User: A histidine sits between two glycines in a loop of a Streptomyces peptidoglycan-binding protein, and an antibody Fv is modelled against that loop and the neighbouring helices.

The target is: MPGETTLRKLLGTLPGRPKPAAKVVDLSKLLAAARTDPAKSGTPVSYAGARIVEDALAAEGLLAKRYVDSHFGTQTKAAYAAWQRRCGYHGADADGLPGRASLDILAKHHGFTVTA

The starting Fv is: VH: QVQLTESGPGLVAPSQSLSITCTVSGFSLSYYSVHWVRQPPGKGLEWLVVITLIGSTKYNSALKSRLSISKDNSKSQVFLKMNSLQTDDTAMYYCARLDDSHYWGQGTTLTVSS VL: DIELTQSPATLSVTPGDSVSLSCRASQSISNYLHWYQQKSHESPRLLIKYATESVSGIPSRFSGSGSGTDFTLSINSVETEDFGMYFCQQDQNYPFTFGGGTKLEIK

In silico complex, binder last:
Amino acid sequence: MPGETTLRKLLGTLPGRPKPAAKVVDLSKLLAAARTDPAKSGTPVSYAGARIVEDALAAEGLLAKRYVDSHFGTQTKAAYAAWQRRCGYHGADADGLPGRASLDILAKHHGFTVTA
Amino acid sequence: QVQLTESGPGLVAPSQSLSITCTVSGFSLSYYSVHWVRQPPGKGLEWLVVITLIGSTKYNSALKSRLSISKDNSKSQVFLKMNSLQTDDTAMYYCARLDDSHYWGQGTTLTVSS
Amino acid sequence: DIELTQSPATLSVTPGDSVSLSCRASQSISNYLHWYQQKSHESPRLLIKYATESVSGIPSRFSGSGSGTDFTLSINSVETEDFGMYFCQQDQNYPFTFGGGTKLEIK
Repeated sequence: MPGETTLRKLLGTLPGRPKPAAKVVDLSKLLAAARTDPAKSGTPVSYAGARIVEDALAAEGLLAKRYVDSHFGTQTKAAYAAWQRRCGYHGADADGLPGRASLDILAKHHGFTVTA
Repeated sequence: QVQLTESGPGLVAPSQSLSITCTVSGFSLSYYSVHWVRQPPGKGLEWLVVITLIGSTKYNSALKSRLSISKDNSKSQVFLKMNSLQTDDTAMYYCARLDDSHYWGQGTTLTVSS
Repeated sequence: DIELTQSPATLSVTPGDSVSLSCRASQSISNYLHWYQQKSHESPRLLIKYATESVSGIPSRFSGSGSGTDFTLSINSVETEDFGMYFCQQDQNYPFTFGGGTKLEIK
């Protein structure tokens, strides 16, 4: 609906009303976290934006809430692989390492944007 | 609560076309991919096609020239068409979710006979 | 296409026996192998996913093992409701493919 998009822009620019925070996920940083984050939580967060993706995966019923911890570890990688399989990827292409196409679909459903 | 239900013509003459519909409930076609699989009587299962949540498709190459798939997300329906039917297309036709949650419909029988 | 070869074709057993069903892939499929049961006039029922993972609602007497090319479904103490057809299925590559099946029947 064109009116909905226009209203959002108008509400974001009016004095005295806070603009909704934009949720942005950098694919390169997300992928680096997915490749390097340890299997277990408790290490320093390498990319805080991973939480946006984990929240989305939890909302999809693919990641238990206790693993929404800003670590792209074993459980988050398994949840992302399950998301990739919902998207039609399989085998080695559903490896839990985020790609642009699968992340863009998740972003559309959960209201965040993807940068490279 | 997740349910897939196939419906089709039952009996079709050779050389004609099949059109079967998968109606889904308990989930949205914008969030899940749907597959078609068939099973000739007394035989194994043959995967036919997938339509993904964004509408992209992948066909079994052995049947690609005769198959088409489409969907209408607002009606919760997936449509399979197969042209140039032969008697060896006689089978039970299933729609299924084959991601990590393997849900199958009950199937619809197609008999191709003159 | 990845071929799945199931053996034996038929397995005749008495309730209470323990059995193993074999599925072999024509090339490595890692753990992308699933087991289904199919009774007469019914749709397939998932028993085991990813070679070894249990499925909610499936009795614990069903278990899976193997990886790569050799996979086994084990049924510990077969019950009368277990008789029927068993299929393996791979989703490593499109087209997804199924084994020819093993019929489990009463002796």

How should I read the comparisons?

Model: All structures and outcomes here are computed, with no assay behind them. H: and L: mark the antibody's heavy and light chains, each numbered sequentially. Unprefixed residues belong to the target. Each mutant builds on, and is compared with, the best design so far.

User: L:Phe96 packs against His90. Does changing it to Tyr compromise predicted binding?

Model: Yes, it does. Tyrosine still packs there, and its hydroxyl finds no partner on the target. The contacts offer no clear explanation.

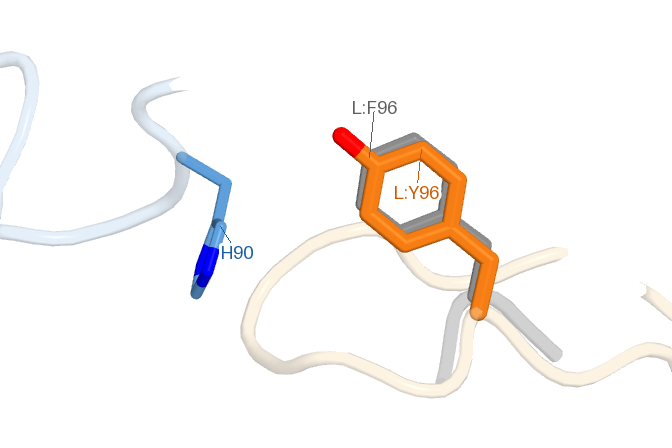
L:Phe96 to Tyr beside His90, with old side chains gray, new ones orange and target residues blue. Dashes in these pictures mark polar contacts in a single prediction; a bond that most other predictions lack is treated as absent in the text.

User: L:Tyr32 and L:Tyr94 hydrogen-bond to the backbones of Gly91 and Gly88, respectively. Do L:Tyr32 to Phe, L:Tyr94 to Met and L:Phe96 to Arg improve predicted binding?

Model: No, it is far worse. Both hydrogen bonds vanish with the hydroxyls, and arginine makes no lasting contact. Any of these losses could contribute.

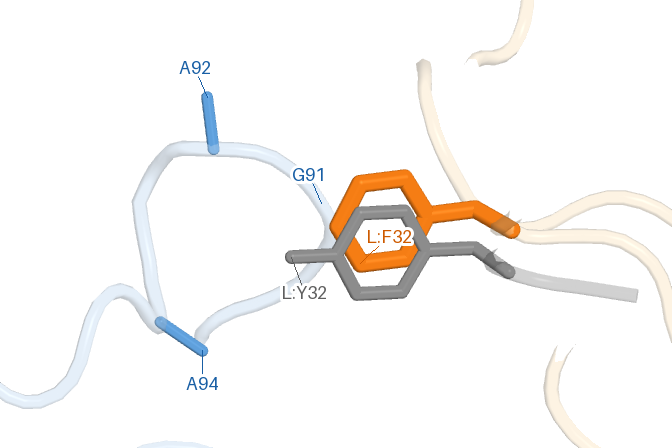
L:Tyr32 to Phe, with Gly91, Ala92 and Ala94.

User: H:Ser33 bonds to the Arg86 backbone, H:Thr52 packs against Cys87, and L:Asp91 bonds backbone to backbone with Gly91. Is binding gained or reduced with H:Ser33 to Asn, H:Thr52 to Ser and L:Asp91 to Asn?

Model: Greatly reduced, in the prediction. The asparagines find hydrogen bonds, but serine only grazes Cys87, and H:Leu53 leaves Trp83 and Ile105. Lost packing may outweigh the polar gains.

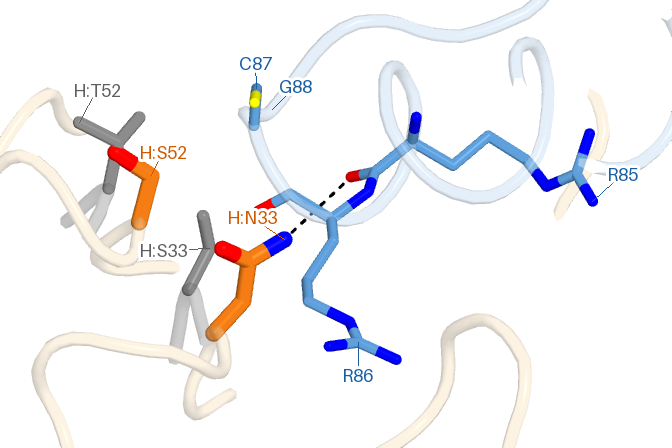
H:Ser33 to Asn and H:Thr52 to Ser, with Arg85 through Gly88.

User: H:Tyr32 packs against Arg86 and hydrogen-bonds to it. Could you say whether H:Tyr32 to Glu, with L:Tyr94 to Thr, is favourable?

Model: It is predicted to be unfavourable. Glutamate forms a salt bridge with Arg86, but threonine loses the Gly88 bond. Charge pairing apparently cannot make up for removing both tyrosines.

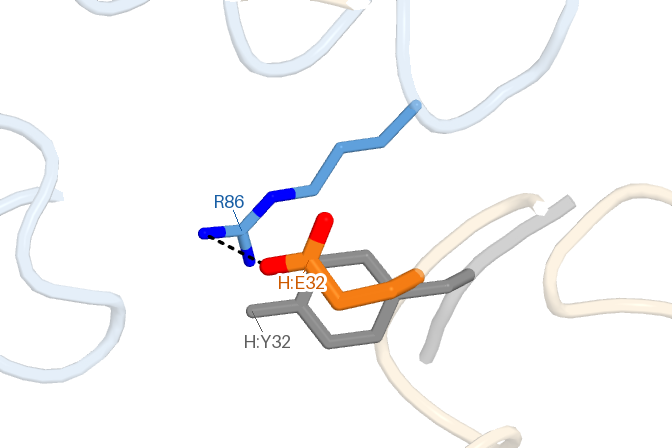
H:Tyr32 to Glu, with Arg86.

User: If we swap L:Phe96, against His90, for Val, does the modelled hold differ?

Model: Yes, it loosens. Valine seems too short to reach His90, and new contacts from its neighbours do not compensate.

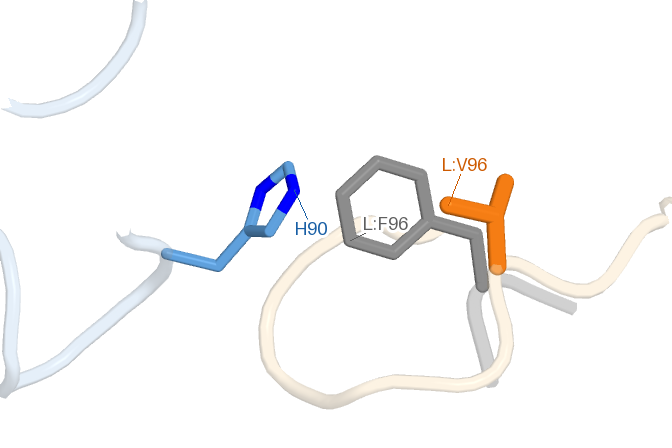
L:Phe96 to Val, with His90.

User: Would changing H:Ser33, which bonds to the Arg86 backbone, to Thr be worth keeping?

Model: Yes, predicted binding improves, making this the best design so far. Threonine keeps that bond and adds one between the backbones, although H:Thr52 eases off Cys87. Its branched side chain may steady the loop.

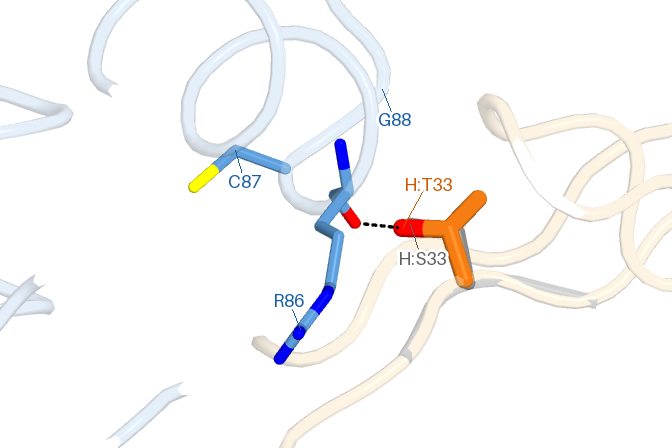
H:Ser33 to Thr, with Arg86, Cys87 and Gly88.

User: H:Asp100 forms a salt bridge with Arg85, L:Tyr32 bonds to Gly91, and L:Asn93 brushes His90. Do H:Asp100 to Gly, L:Tyr32 to Lys and L:Asn93 to Asp compromise binding?

Model: Yes, severely in the model. The salt bridge disappears and lysine puts a positive charge beside Arg85, probably trading attraction for repulsion. The new aspartate only skims the loop.

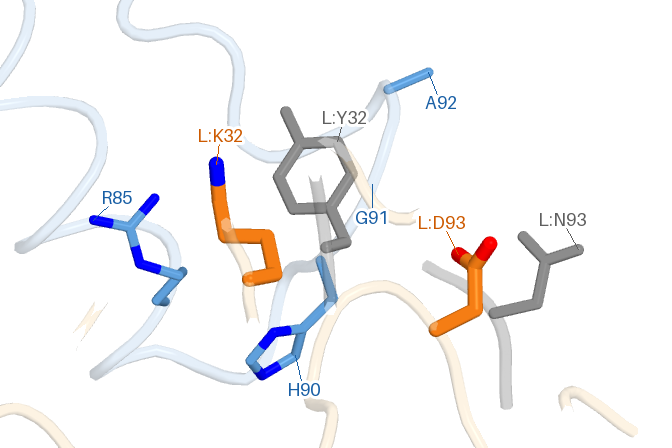
L:Tyr32 to Lys and L:Asn93 to Asp, with Arg85, His90, Gly91 and Ala92.

User: H:Tyr31 packs against Glu60 and His109, while H:Thr52 now grazes Cys87 and Gly88. Do H:Tyr31 to Arg and H:Thr52 to Ile make it bind better?

Model: Yes, predicted binding goes up, and both carry forward. Arginine keeps the packing and adds a salt bridge to Glu60, while isoleucine settles against Gly88. Either could explain the gain.

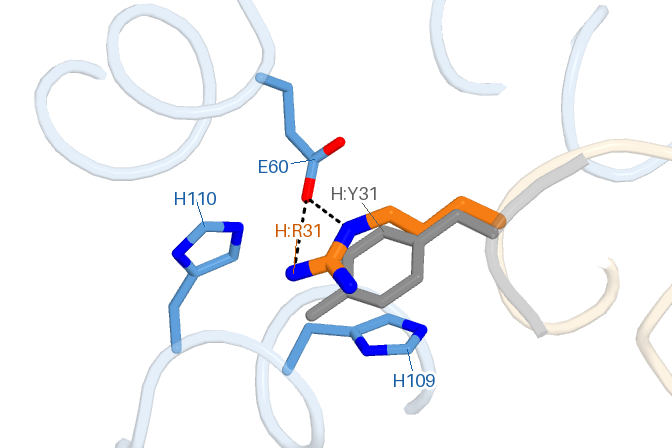
H:Tyr31 to Arg, with Glu60, His109 and His110.

User: H:Ser30 bonds through its backbone to His109, H:Thr33 holds Arg86 and Cys87, and L:Gln92 brushes His90 and Gly91. Is binding gained or reduced with H:Ser30 to Thr, H:Thr33 to Ser and L:Gln92 to Glu?

Model: The model has it reduced. The His109 bond survives and glutamate's backbone bonds to His90, but the backbone-to-backbone bonds with Arg86 and Cys87 go. Reverting to serine is a plausible cause.

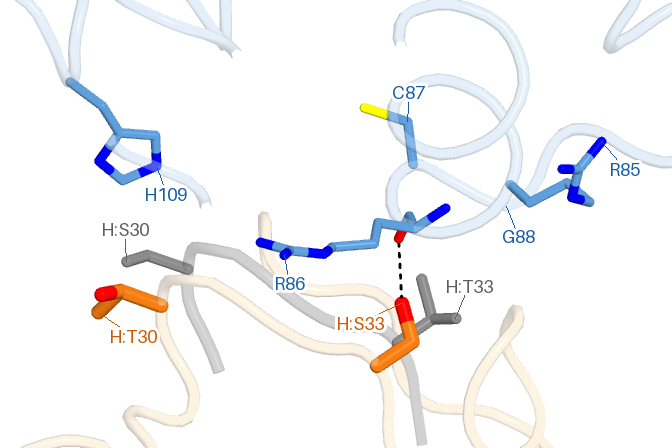
H:Thr33 to Ser and H:Ser30 to Thr, with Arg85 through Gly88 and His109.

User: H:Leu53 packs against Cys87 and Ile105 and bonds to the Cys87 backbone. Is H:Leu53 to Arg favourable?

Model: No, predicted binding falls. Arginine gives up those contacts and only brushes Tyr89 and Ala101. This nonpolar patch probably suits a long, charged side chain poorly.

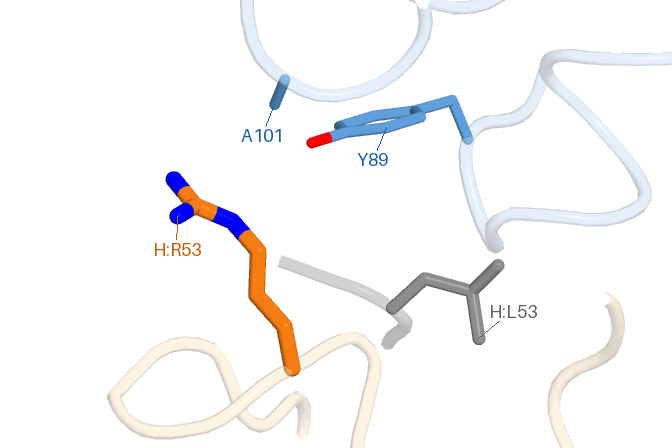
H:Leu53 to Arg, with Tyr89 and Ala101, the old binder overlaid on the new pose.

User: If we swap only L:Gln92, at the fringe of His90 and Gly91, for Glu, does the hold differ?

Model: Not really; the prediction is about the same, so glutamine stays. Glutamate is equally peripheral, which probably makes its charge unimportant.

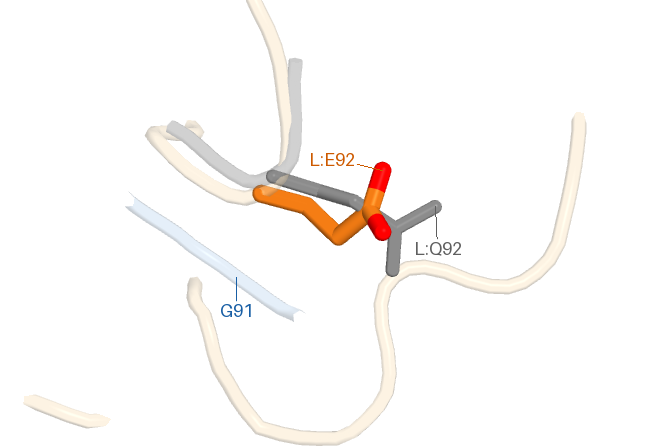
L:Gln92 to Glu, with Gly91.

User: Would changing H:Tyr32, the partner of Arg86, to Ile be worth keeping?

Model: No, predicted binding declines sharply. Isoleucine loses touch with the target, and neighbouring bonds to His109 and Arg86 are disturbed. Tyrosine's ring and hydroxyl seem to anchor this loop.

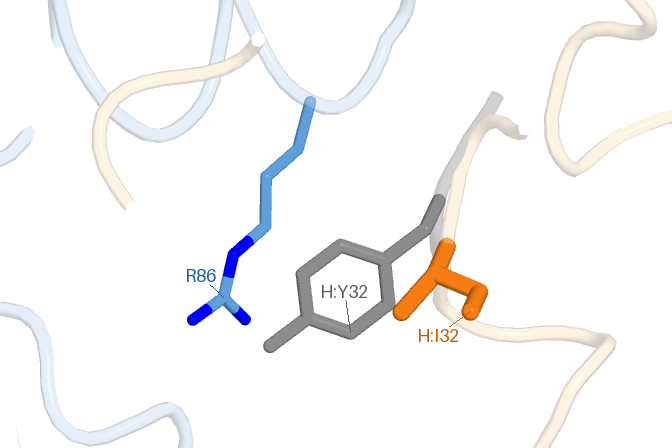
H:Tyr32 to Ile, with Arg86.

User: H:Thr33 holds Arg86 and Cys87, and H:Leu98 grazes His90. Do H:Thr33 to Ser and H:Leu98 to Met compromise predicted binding?

Model: Yes. Methionine makes no steady contact, and the backbone-to-backbone bonds with Arg86 and Cys87 vanish again, casting suspicion on serine.

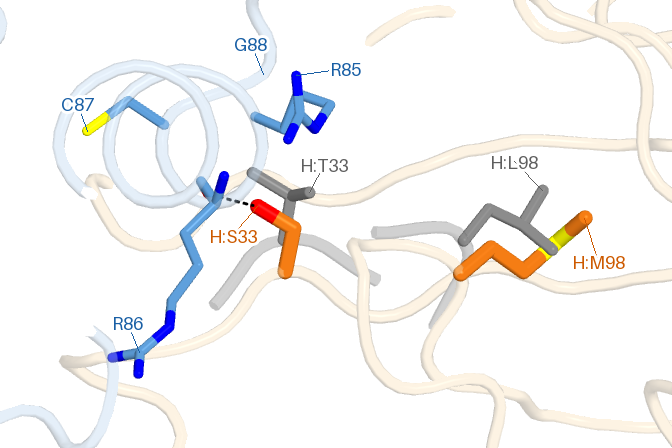
H:Thr33 to Ser and H:Leu98 to Met, with Arg85 through Gly88.

User: H:Leu53 covers Cys87 and Ile105, L:Asp91 now bonds to His90, and L:Tyr94 bonds to Gly88. Do H:Leu53 to Ala, L:Asp91 to Asn and L:Tyr94 to Thr improve binding?

Model: No, this mutant is predicted to bind far worse. Asparagine's backbone bonds to His90, but alanine and threonine hardly reach the target. Shrinking both side chains probably leaves gaps.

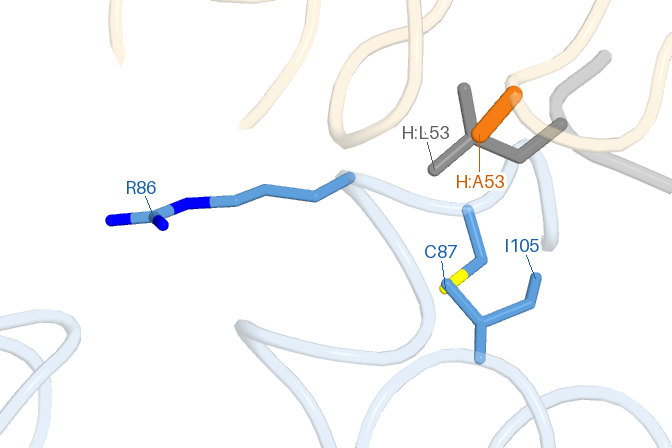
H:Leu53 to Ala, with Arg86, Cys87 and Ile105.

User: H:Leu98 only grazes His90. Is binding gained or reduced by changing it alone to Met?

Model: Neither; predicted binding is essentially unchanged, and leucine stays. Methionine is just as marginal, which points to H:Thr33 to Ser as the costly change in the earlier pair.

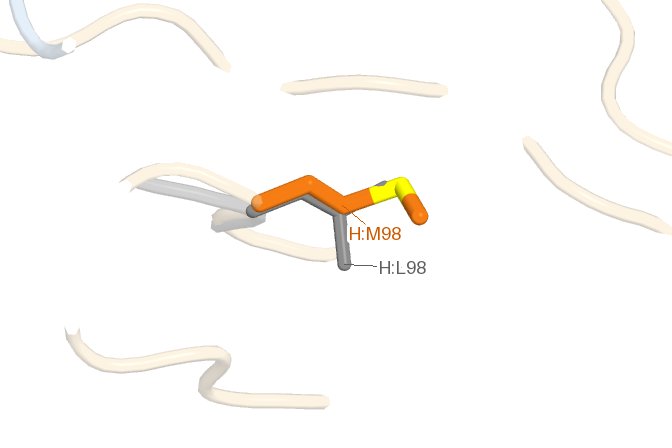
H:Leu98 to Met, with no target residue close enough to draw.

User: H:Ser30 bonds to His109, H:Ile54 skims Tyr89, Ala101 and Ile105, and L:Asn93 has no steady contact. Are H:Ser30 to Thr, H:Ile54 to Glu and L:Asn93 to Lys favourable?

Model: Yes, the prediction favours them, and all carry forward. Threonine keeps the bond, glutamate packs against Ala101, and H:Ile52 reaches Tyr89. Lysine makes no steady contact, and L:Tyr32 loses its Gly91 bond. The added packing may help, but no single change can take credit.

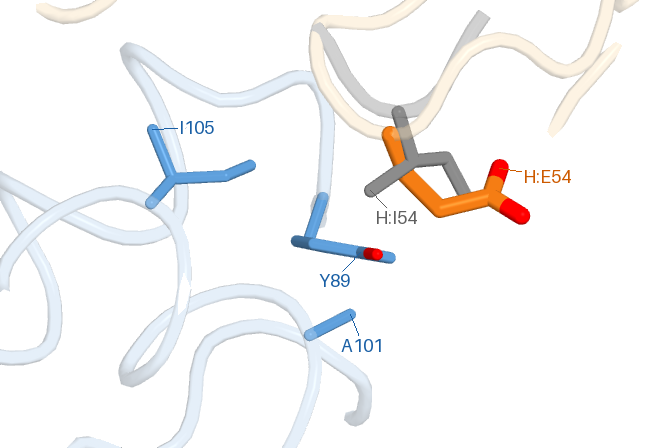
H:Ile54 to Glu, with Tyr89, Ala101 and Ile105.

User: H:Tyr32 holds Arg86, and H:Leu53 holds Cys87 and Ile105. If we swap in H:Tyr32 to Ser and H:Leu53 to Tyr, does the modelled grip differ?

Model: Yes, it is much weaker. Serine scarcely reaches Arg86, while the new tyrosine keeps the packing but loses the Cys87 backbone bond. Both may contribute.

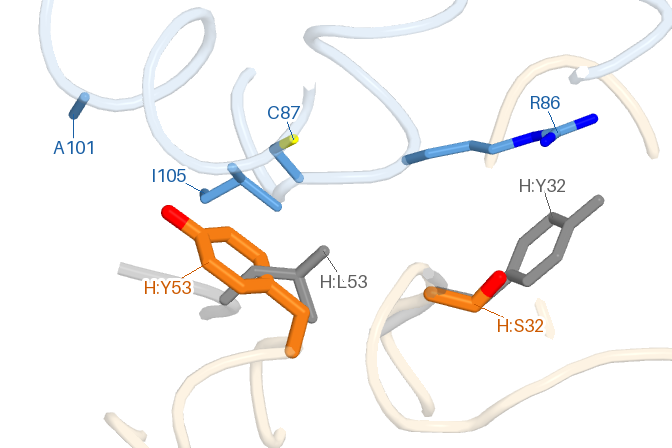
H:Leu53 to Tyr and H:Tyr32 to Ser, with Arg86, Cys87, Ala101 and Ile105.

User: H:Arg31 pairs with Glu60, H:Ile52 packs against Gly88 and Tyr89, and H:Leu53 covers Cys87 and Ile105. Would H:Arg31 to Ser, H:Ile52 to Phe and H:Leu53 to Glu be worth keeping?

Model: No, predicted binding declines steeply. The model cannot place this mutant reliably, so its contacts are unknown. Removing the salt bridge and putting charge on a nonpolar patch are possible causes.

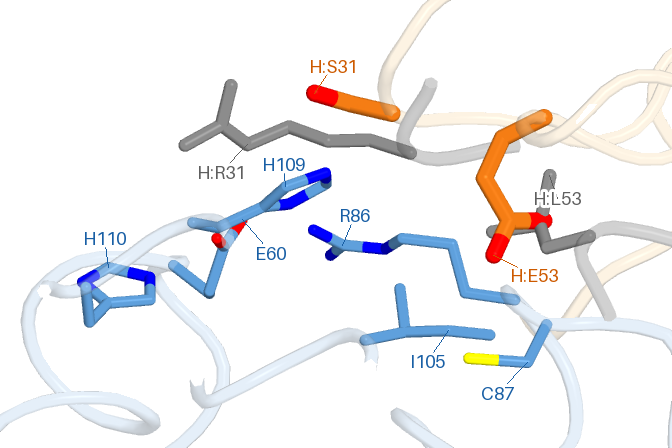
H:Arg31 to Ser and H:Leu53 to Glu, with Glu60, Arg86, Cys87, Ile105, His109 and His110.

User: Which design is best overall?

Model: The one carrying H:Thr30, H:Arg31, H:Thr33, H:Ile52, H:Glu54 and L:Lys93. It is predicted to bind far better than the start, with a confidently modelled interface.

Its sequence is: VH: QVQLTESGPGLVAPSQSLSITCTVSGFSLTRYTVHWVRQPPGKGLEWLVVIILEGSTKYNSALKSRLSISKDNSKSQVFLKMNSLQTDDTAMYYCARLDDSHYWGQGTTLTVSS VL: DIELTQSPATLSVTPGDSVSLSCRASQSISNYLHWYQQKSHESPRLLIKYATESVSGIPSRFSGSGSGTDFTLSINSVETEDFGMYFCQQDQKYPFTFGGGTKLEIK

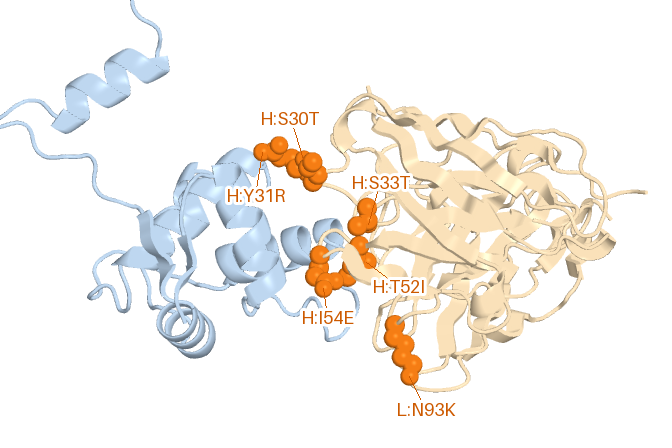
The final complex, with the target pale blue, the binder pale orange and changed side chains as orange spheres.

User: What does this target want from a binder?

Model: The predictions favour H:Tyr32 against Arg86, H:Thr33 along the backbone beside it, nonpolar H:Leu53 over Cys87 and Ile105, and L:Phe96 against His90. With evidence only from combined changes, they also favour opposite charges, H:Arg31 facing Glu60 and H:Asp100 facing Arg85, along with H:Ile52 packing against the target's loop and L:Tyr94 bonding to it. The peripheral L:Gln92 and H:Leu98 tolerate similarly sized replacements.

They argue against replacing H:Tyr32 or L:Phe96, shrinking H:Leu53 or giving it a charge, and placing positive charge beside Arg85.